The target is a bacterial tRNA pseudouridine(55) synthase.

Target sequence: MVLNIYKPLGWTPLQALDALRKVRPELQDAKMTYAGRLDPMAEGVLVVLVGEAVHTKEEYTKLDKTYEADIMFGIGTDTHDLLGMPTIRAAQKITNEQLEEAIKNMHGEKEYAFPIYSSKPVEGKPLFQWARENRMHEIKTPTRLMCVQSMRVIERRSVTGLALQDVIKKNIGNVAGDFRQEAIVAQWNALLGEKEKEIFDVVRVTVQCGSGTYIRTLAHTIGRQLGADAILARLVRTSVGPYAIGDSLRFDNKKQVEDANDSK

Starting nanobody sequence: QVQLVESGGGLVQPGGSLRLSCAASGFEFELASMNWYRQVPGQGLEWVTSIDEYGGKYYADSVKGRFTVSRDNPKSTVSLQMNSLKPEDTGVYYCMAFNIYLRDEDHWGQGTQVTVSS

Predicted structure:
Amino acid sequence: MVLNIYKPLGWTPLQALDALRKVRPELQDAKMTYAGRLDPMAEGVLVVLVGEAVHTKEEYTKLDKTYEADIMFGIGTDTHDLLGMPTIRAAQKITNEQLEEAIKNMHGEKEYAFPIYSSKPVEGKPLFQWARENRMHEIKTPTRLMCVQSMRVIERRSVTGLALQDVIKKNIGNVAGDFRQEAIVAQWNALLGEKEKEIFDVVRVTVQCGSGTYIRTLAHTIGRQLGADAILARLVRTSVGPYAIGDSLRFDNKKQVEDANDSK
Amino acid sequence: QVQLVESGGGLVQPGGSLRLSCAASGFEFELASMNWYRQVPGQGLEWVTSIDEYGGKYYADSVKGRFTVSRDNPKSTVSLQMNSLKPEDTGVYYCMAFNIYLRDEDHWGQGTQVTVSS
Repeated sequence: MVLNIYKPLGWTPLQALDALRKVRPELQDAKMTYAGRLDPMAEGVLVVLVGEAVHTKEEYTKLDKTYEADIMFGIGTDTHDLLGMPTIRAAQKITNEQLEEAIKNMHGEKEYAFPIYSSKPVEGKPLFQWARENRMHEIKTPTRLMCVQSMRVIERRSVTGLALQDVIKKNIGNVAGDFRQEAIVAQWNALLGEKEKEIFDVVRVTVQCGSGTYIRTLAHTIGRQLGADAILARLVRTSVGPYAIGDSLRFDNKKQVEDANDSK
Repeated sequence: QVQLVESGGGLVQPGGSLRLSCAASGFEFELASMNWYRQVPGQGLEWVTSIDEYGGKYYADSVKGRFTVSRDNPKSTVSLQMNSLKPEDTGVYYCMAFNIYLRDEDHWGQGTQVTVSS
């Protein structure tokens, strides 16, 4: 059995499987896995494999994906999303023409640097070990191929530092589990407290891409092409192959869960 | 409490096989890169293999083609199948978890002894 569920913001995929077991008693003891992870700060389509279907995980993991993503400029984090320790660096104003050119440059099959906290080995040890030892200057960061079939800007907006503080508190406050949220929120508040009137540029894009494409890496790369730090402020997976977000089973209030379980 | 418990070590003849297992608890296992290191007598810790949070597998050159790493996220376990073992593979094997969201916290197991001797 293959299910299309909506993973809420702030949950891990396994937490979504646990919730599914609770609202679908027939699945309490079933074998279950998911195909294609979502980060805590990501939400949307999660493909769940039940029973004998768990053995087809690789097939579903290879499916193409679509996303809606918000890219925020002028801020960096060590995770390249909101759930990380922030830094703020001065950024030049970005014209619409510059943004459109950077987006155009993302199309196709291209090489991207591995994130420095990845497991990709260099000279006999994982890249994250080089990064923790502050020895990244002794190596050449390896690259990987990712394929962007389409990327389009659908909205551009500005947020103040004050408004961003509220967004950070709300979104990180929804994260389940221990991700050091208290320390992260404190650092965000410390940095933004001196920048309440500062304007941060946020661009919403749609992305169609192959499996193994890290949207956080695309956001970071767009920022570098524009001479700015950039992170994902929002990520929604809108489809996995034929599985669309409009058909996803949701864990909203009790009423929706009860209706989903009423199968006669 | 974070725990990593290795098992499956032992004494084996050259050319033999062993399967190591690491059972994890007390943290967000699916978000962690899972790693095997070994302590060879008289040397520092040596990285052996990793399986990242995306399922990507990486091997040191000395074990490539002989060792296979895998993970089972629902069961919070990682396994290392070691084939065609050599005396040079002798050491204490440690399971280690790295999580980018908690990057200042490394979690290590107690280790399991692997001895390859005739």

All structures and binding effects described here are computed rather than measured.

The first design makes the replacements S33D/D104Y in the binder. S33, in CDR1, hydrogen-bonds to target S119, while D104, in CDR3, only grazes target R180. Predicted affinity falls, so the starting nanobody remains the parent sequence, the best so far and the basis for the next design. D33 bonds to both the side chain and backbone of target S119, and Y104 rests against target Y117. These added contacts do not explain the decline.

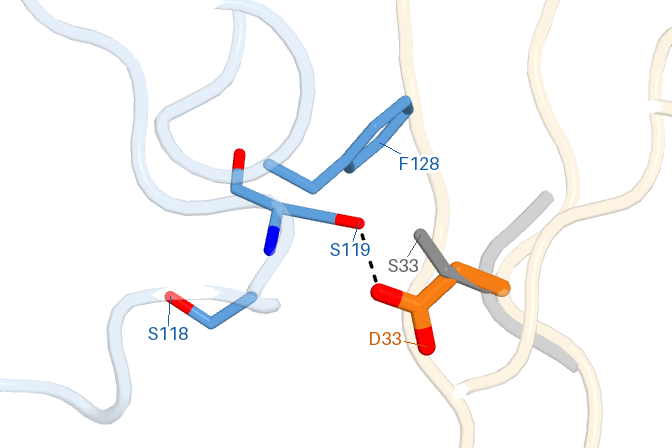
Binder replacement S33D with target S118, S119 and F128; the old side chain is gray, the new one orange and target residues blue. Each close-up shows one of several predicted models, with close polar atoms joined by dashes; a bond that most other predictions lack is treated as absent in the text.

S33T/Y54L changes the same serine along with Y54 in CDR2, which lies against target R37 and Y214 and hydrogen-bonds to R216. This design is predicted to bind much more weakly. T33 loses the bond to target S119, and L54 keeps the tyrosine's packing partners but has no hydroxyl to offer target R216. Either missing bond could contribute.

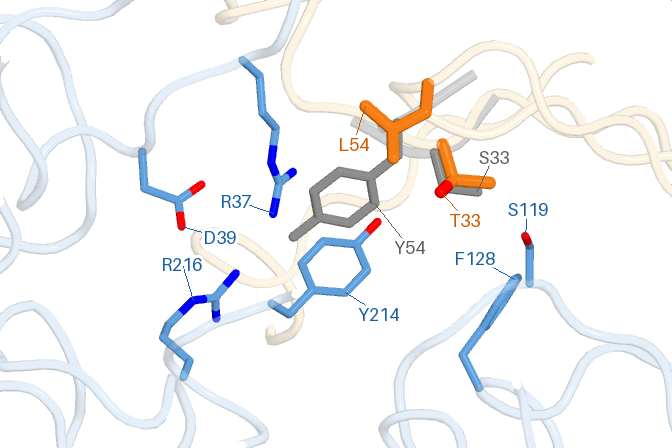
S33T/Y54L with target R37, S119, Y214 and R216.

Next comes L31D/I100L. In CDR1, L31 touches target T12, P40 and F179; in CDR3, I100 touches target T79 and Y117. Predicted affinity is essentially unchanged, and the parent sequence stays. D31 trades target T12 and P40 for a salt bridge with R37, while L100 loses target T79. The new charge pair may roughly offset the lost packing.

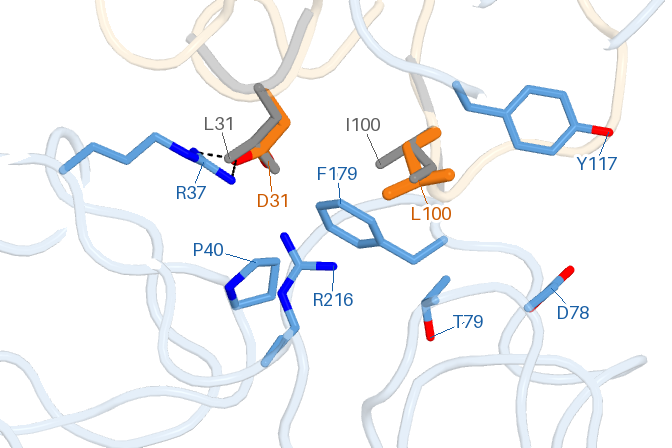
L31D/I100L with target R37, P40, T79, Y117 and F179.

E30Q/N35P alters two CDR1 residues. E30 hydrogen-bonds to target T12, Y34 and the backbone of L14, and N35 sits against target F128. The pair is expected to reduce affinity. Q30 keeps the bond to target T12 but loses the others, while P35 still meets target F128. Target L14 lies near the start of a helix, where exposed backbone NH groups often favor a carboxylate over a neutral amide. Proline may also strain the binder's backbone.

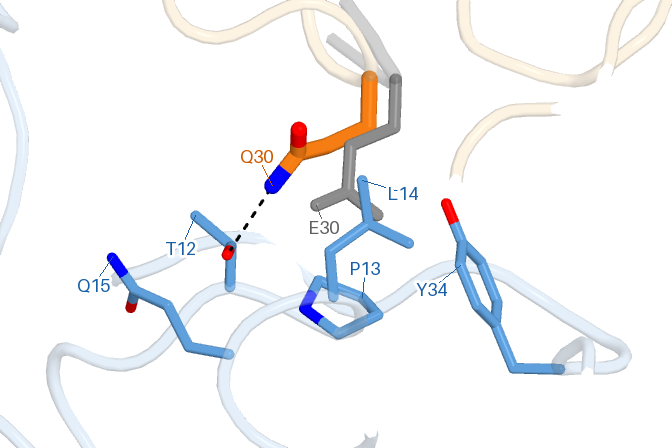
E30Q with target T12, P13, L14 and Y34.

In CDR3, I100P/E105K replaces the isoleucine that touches target T79 and Y117, and a glutamate with no lasting target contact. Predicted affinity rises, and both replacements enter the parent sequence. P100 only brushes target Y117, and K105 has no stable partner, so their own contacts do not explain the gain. Elsewhere, binder L102 now reaches target D178, and binder P74 meets target T33. A stiffer loop or the reversed charge may shift how the nanobody sits.

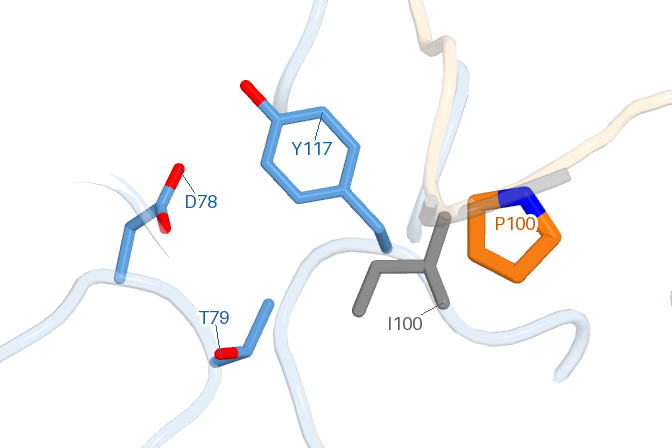
I100P with target D78, T79 and Y117.

S33P/D52H removes the serine that bonds to target S119 and a CDR2 aspartate that lightly touches the same residue. By the score, this design is far inferior to the new parent sequence. P33 makes no bond to target S119, H52 merely skims target Y214, and binder Y54 loses its bond to target R216. Designs with aspartate, threonine or proline at position 33 all fare worse, suggesting a site suited to small, neutral serine, although each carries a second replacement.

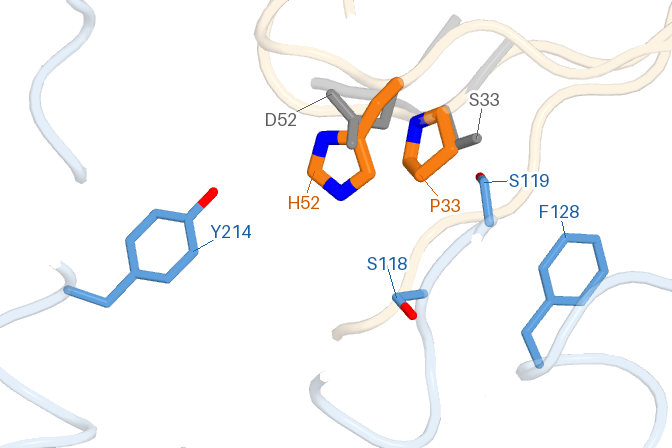
S33P/D52H with target S118, S119, F128 and Y214.

E30L/S50N exchanges the glutamate bonded to target T12 and Y34, plus a CDR2 serine in faint contact with target S119 and P126. Predicted affinity falls sharply. L30 lies against target P13, L14 and Y34 without hydrogen bonds, and binder N73 and Y54 lose their bonds to target Y34 and R216, respectively. N50 gains a bond to the backbone of target S119, apparently too little to compensate for a nonpolar side chain among the polar groups around binder position 30.

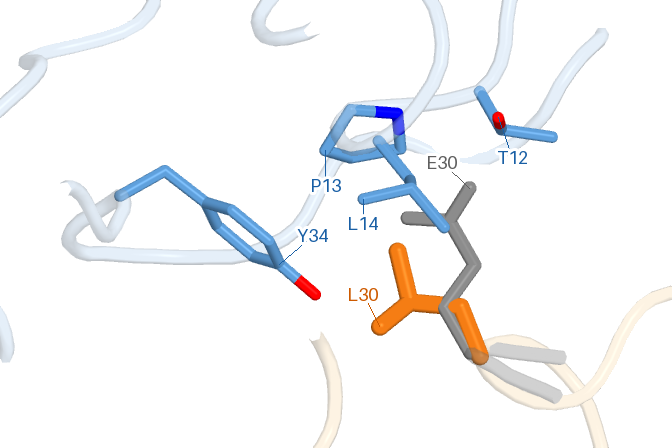
E30L with target T12, P13, L14 and Y34.

M96F/R103L returns to CDR3. M96 contacts target F128. R103 forms a salt bridge with target D78, leans on Y117 and bonds through its backbone to R132, while lying near the like-charged target R180. Together the replacements are expected to hurt binding. F96 still contacts target F128, but L103 retains only target Y117. The cost may come from the lost polar contacts, including the backbone bond, or from fitting a rigid ring at position 96.

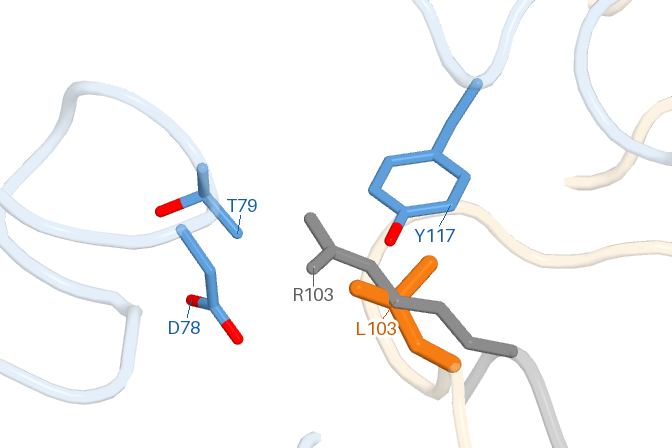
R103L with target D78, T79 and Y117.

In Y58S/L102I, the outgoing CDR2 tyrosine spans target S119, K120 and P121, and the CDR3 leucine touches target D178. Much weaker binding is predicted. S58 reaches only target P121, and I102 makes just glancing contact with target D178, F179 and R180. Serine probably cannot cover a loop as a broad ring does, and isoleucine's branch near the backbone may fit poorly.

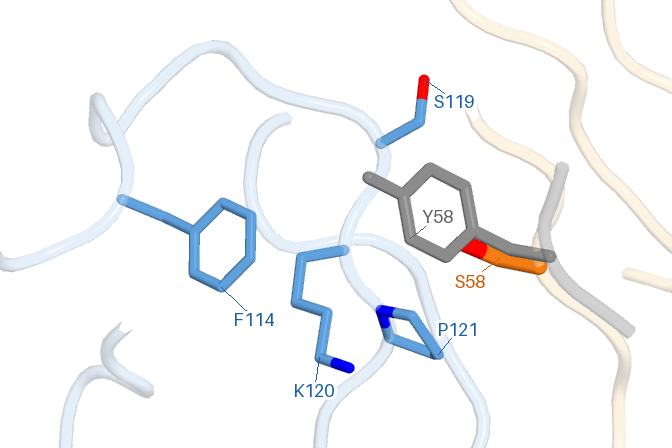
Y58S with target F114, S119, K120 and P121.

F98G/N99G puts two glycines into CDR3. F98 nestles among target Y117, F128 and R132, whereas N99 hardly reaches target D178. The change is expected to reduce affinity greatly. Neither glycine holds a target contact, and binder Y101 loses its backbone bond to target R180. Removing the ring likely leaves a gap in an aromatic cluster, and consecutive glycines may loosen the loop.

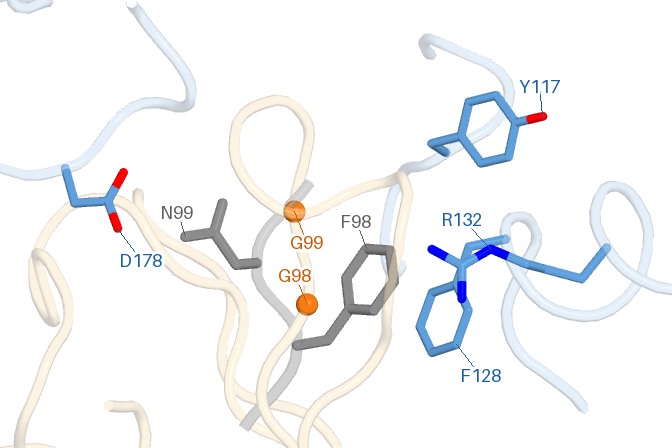
F98G/N99G with target Y117, F128, R132 and D178.

E30D/L102N revisits the glutamate that bonds to target T12 and Y34 and the leucine beside target D178. This design is predicted to bind more tightly and becomes the parent sequence. D30 gives up those bonds for one to the backbone of target L14. N102 bonds to the side chain and backbone of target D178 and touches R180. Unlike glutamine or leucine, aspartate keeps a negative charge near the helix start, while asparagine supplies polar groups that isoleucine lacks. Either could account for the gain.

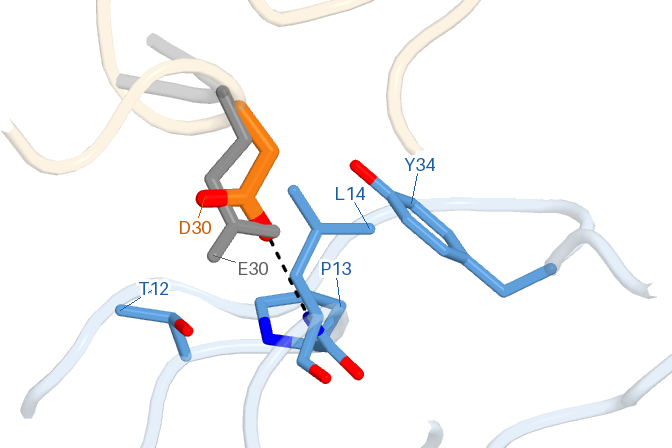
E30D with target T12, P13, L14 and Y34.

Y101D/K105L changes two CDR3 residues. Y101 is surrounded by target P40, T79, D81, L83 and F179 and hydrogen-bonds to D81 and R216. K105 by now forms a salt bridge with target D178. The result is inferior by the score. D101 pairs with target R216 but loses most of the ring's packing, and L105 cannot keep the lysine's salt bridge. The new charge pair seems insufficient to repay these losses.

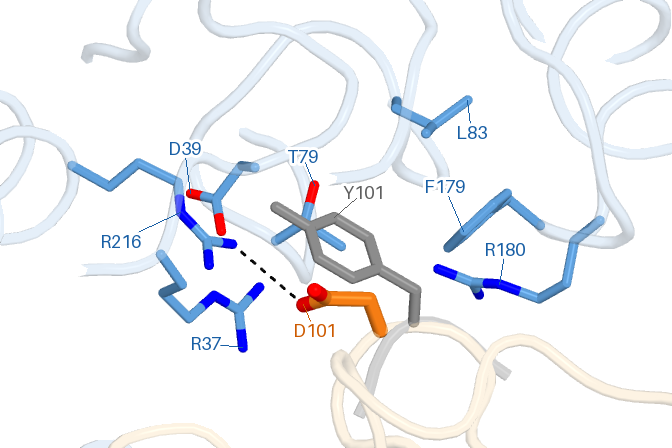
Y101D with target T79, L83, F179, R180 and R216.

Y54A/Y101N replaces that same enclosed tyrosine together with Y54, which currently bonds to target R37 and rests against Y214. Predicted affinity falls. A54 scarcely reaches target R37, and N101 keeps only its contact with target F179 and the backbone bond to R180. As with leucine at 54 and aspartate at 101, smaller side chains appear unable to match tyrosine's combination of ring and hydroxyl.

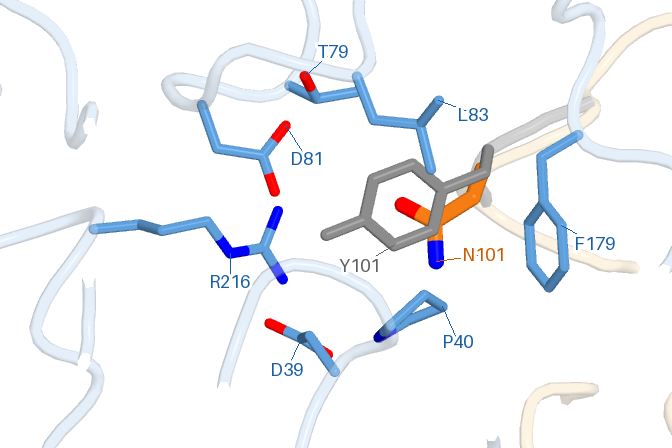
Y101N with target P40, T79, D81, L83, F179 and R216.

L31E/R103P exchanges the leucine touching target T12, P40 and F179 and the arginine paired with target D78. The replacements are expected to enhance affinity, and both are kept. E31 preserves the leucine's contacts and adds a salt bridge with target R37, a combination the shorter aspartate did not achieve. P103 gives up target D78 but retains Y117 and, unlike L103, the backbone bond to target R132. It also meets target R180 without charge repulsion. Glutamate's reach and proline's rigidity may both contribute.

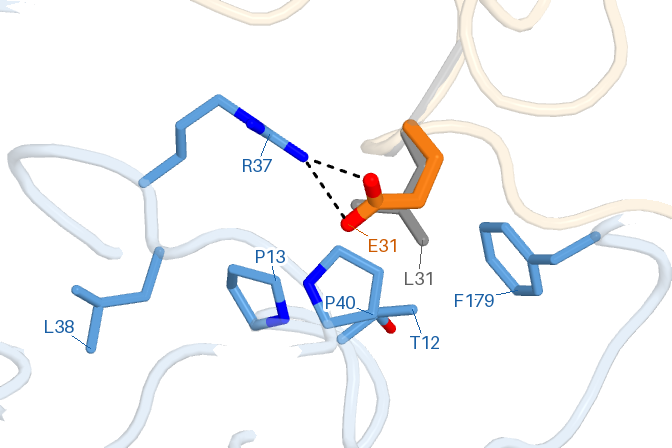
L31E with target T12, R37, P40 and F179.

The best design overall carries E30D/L31E/I100P/L102N/R103P/E105K. It is predicted to bind far more tightly than the starting nanobody, and its interface is modelled with confidence.

Final sequence: QVQLVESGGGLVQPGGSLRLSCAASGFEFDEASMNWYRQVPGQGLEWVTSIDEYGGKYYADSVKGRFTVSRDNPKSTVSLQMNSLKPEDTGVYYCMAFNPYNPDKDHWGQGTQVTVSS

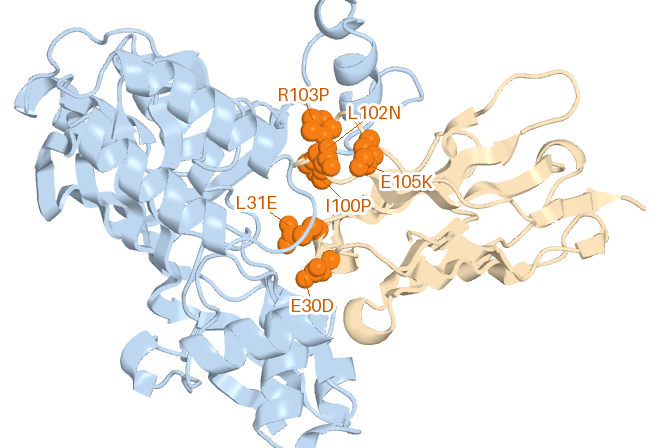
The final complex, with the target pale blue, the binder pale orange and side chains that differ from the start as orange spheres.

Because the replacements come in pairs, preferences at single positions remain inferences. The predictions favor a binder built around aromatic side chains: F98 among target Y117, F128 and R132; Y101 between target P40, L83 and F179, bonding to D81 and R216; Y54 against target R37 and Y214; and Y58 along target S119 to P121.

Around these, they favor an acidic residue at binder position 30 near the backbone of target L14, a glutamate at 31 long enough both to pack and to reach target R37, and serine at 33 facing target S119. In CDR3, asparagine at 102 and lysine at 105 complement target D178, and prolines suit positions 100 and 103.

The predictions argue against shrinking the aromatic residues, neutralizing position 30, placing glycines at 98 and 99, or introducing proline at 33 or 35. An added hydrogen bond or salt bridge is most promising when the packing around it survives.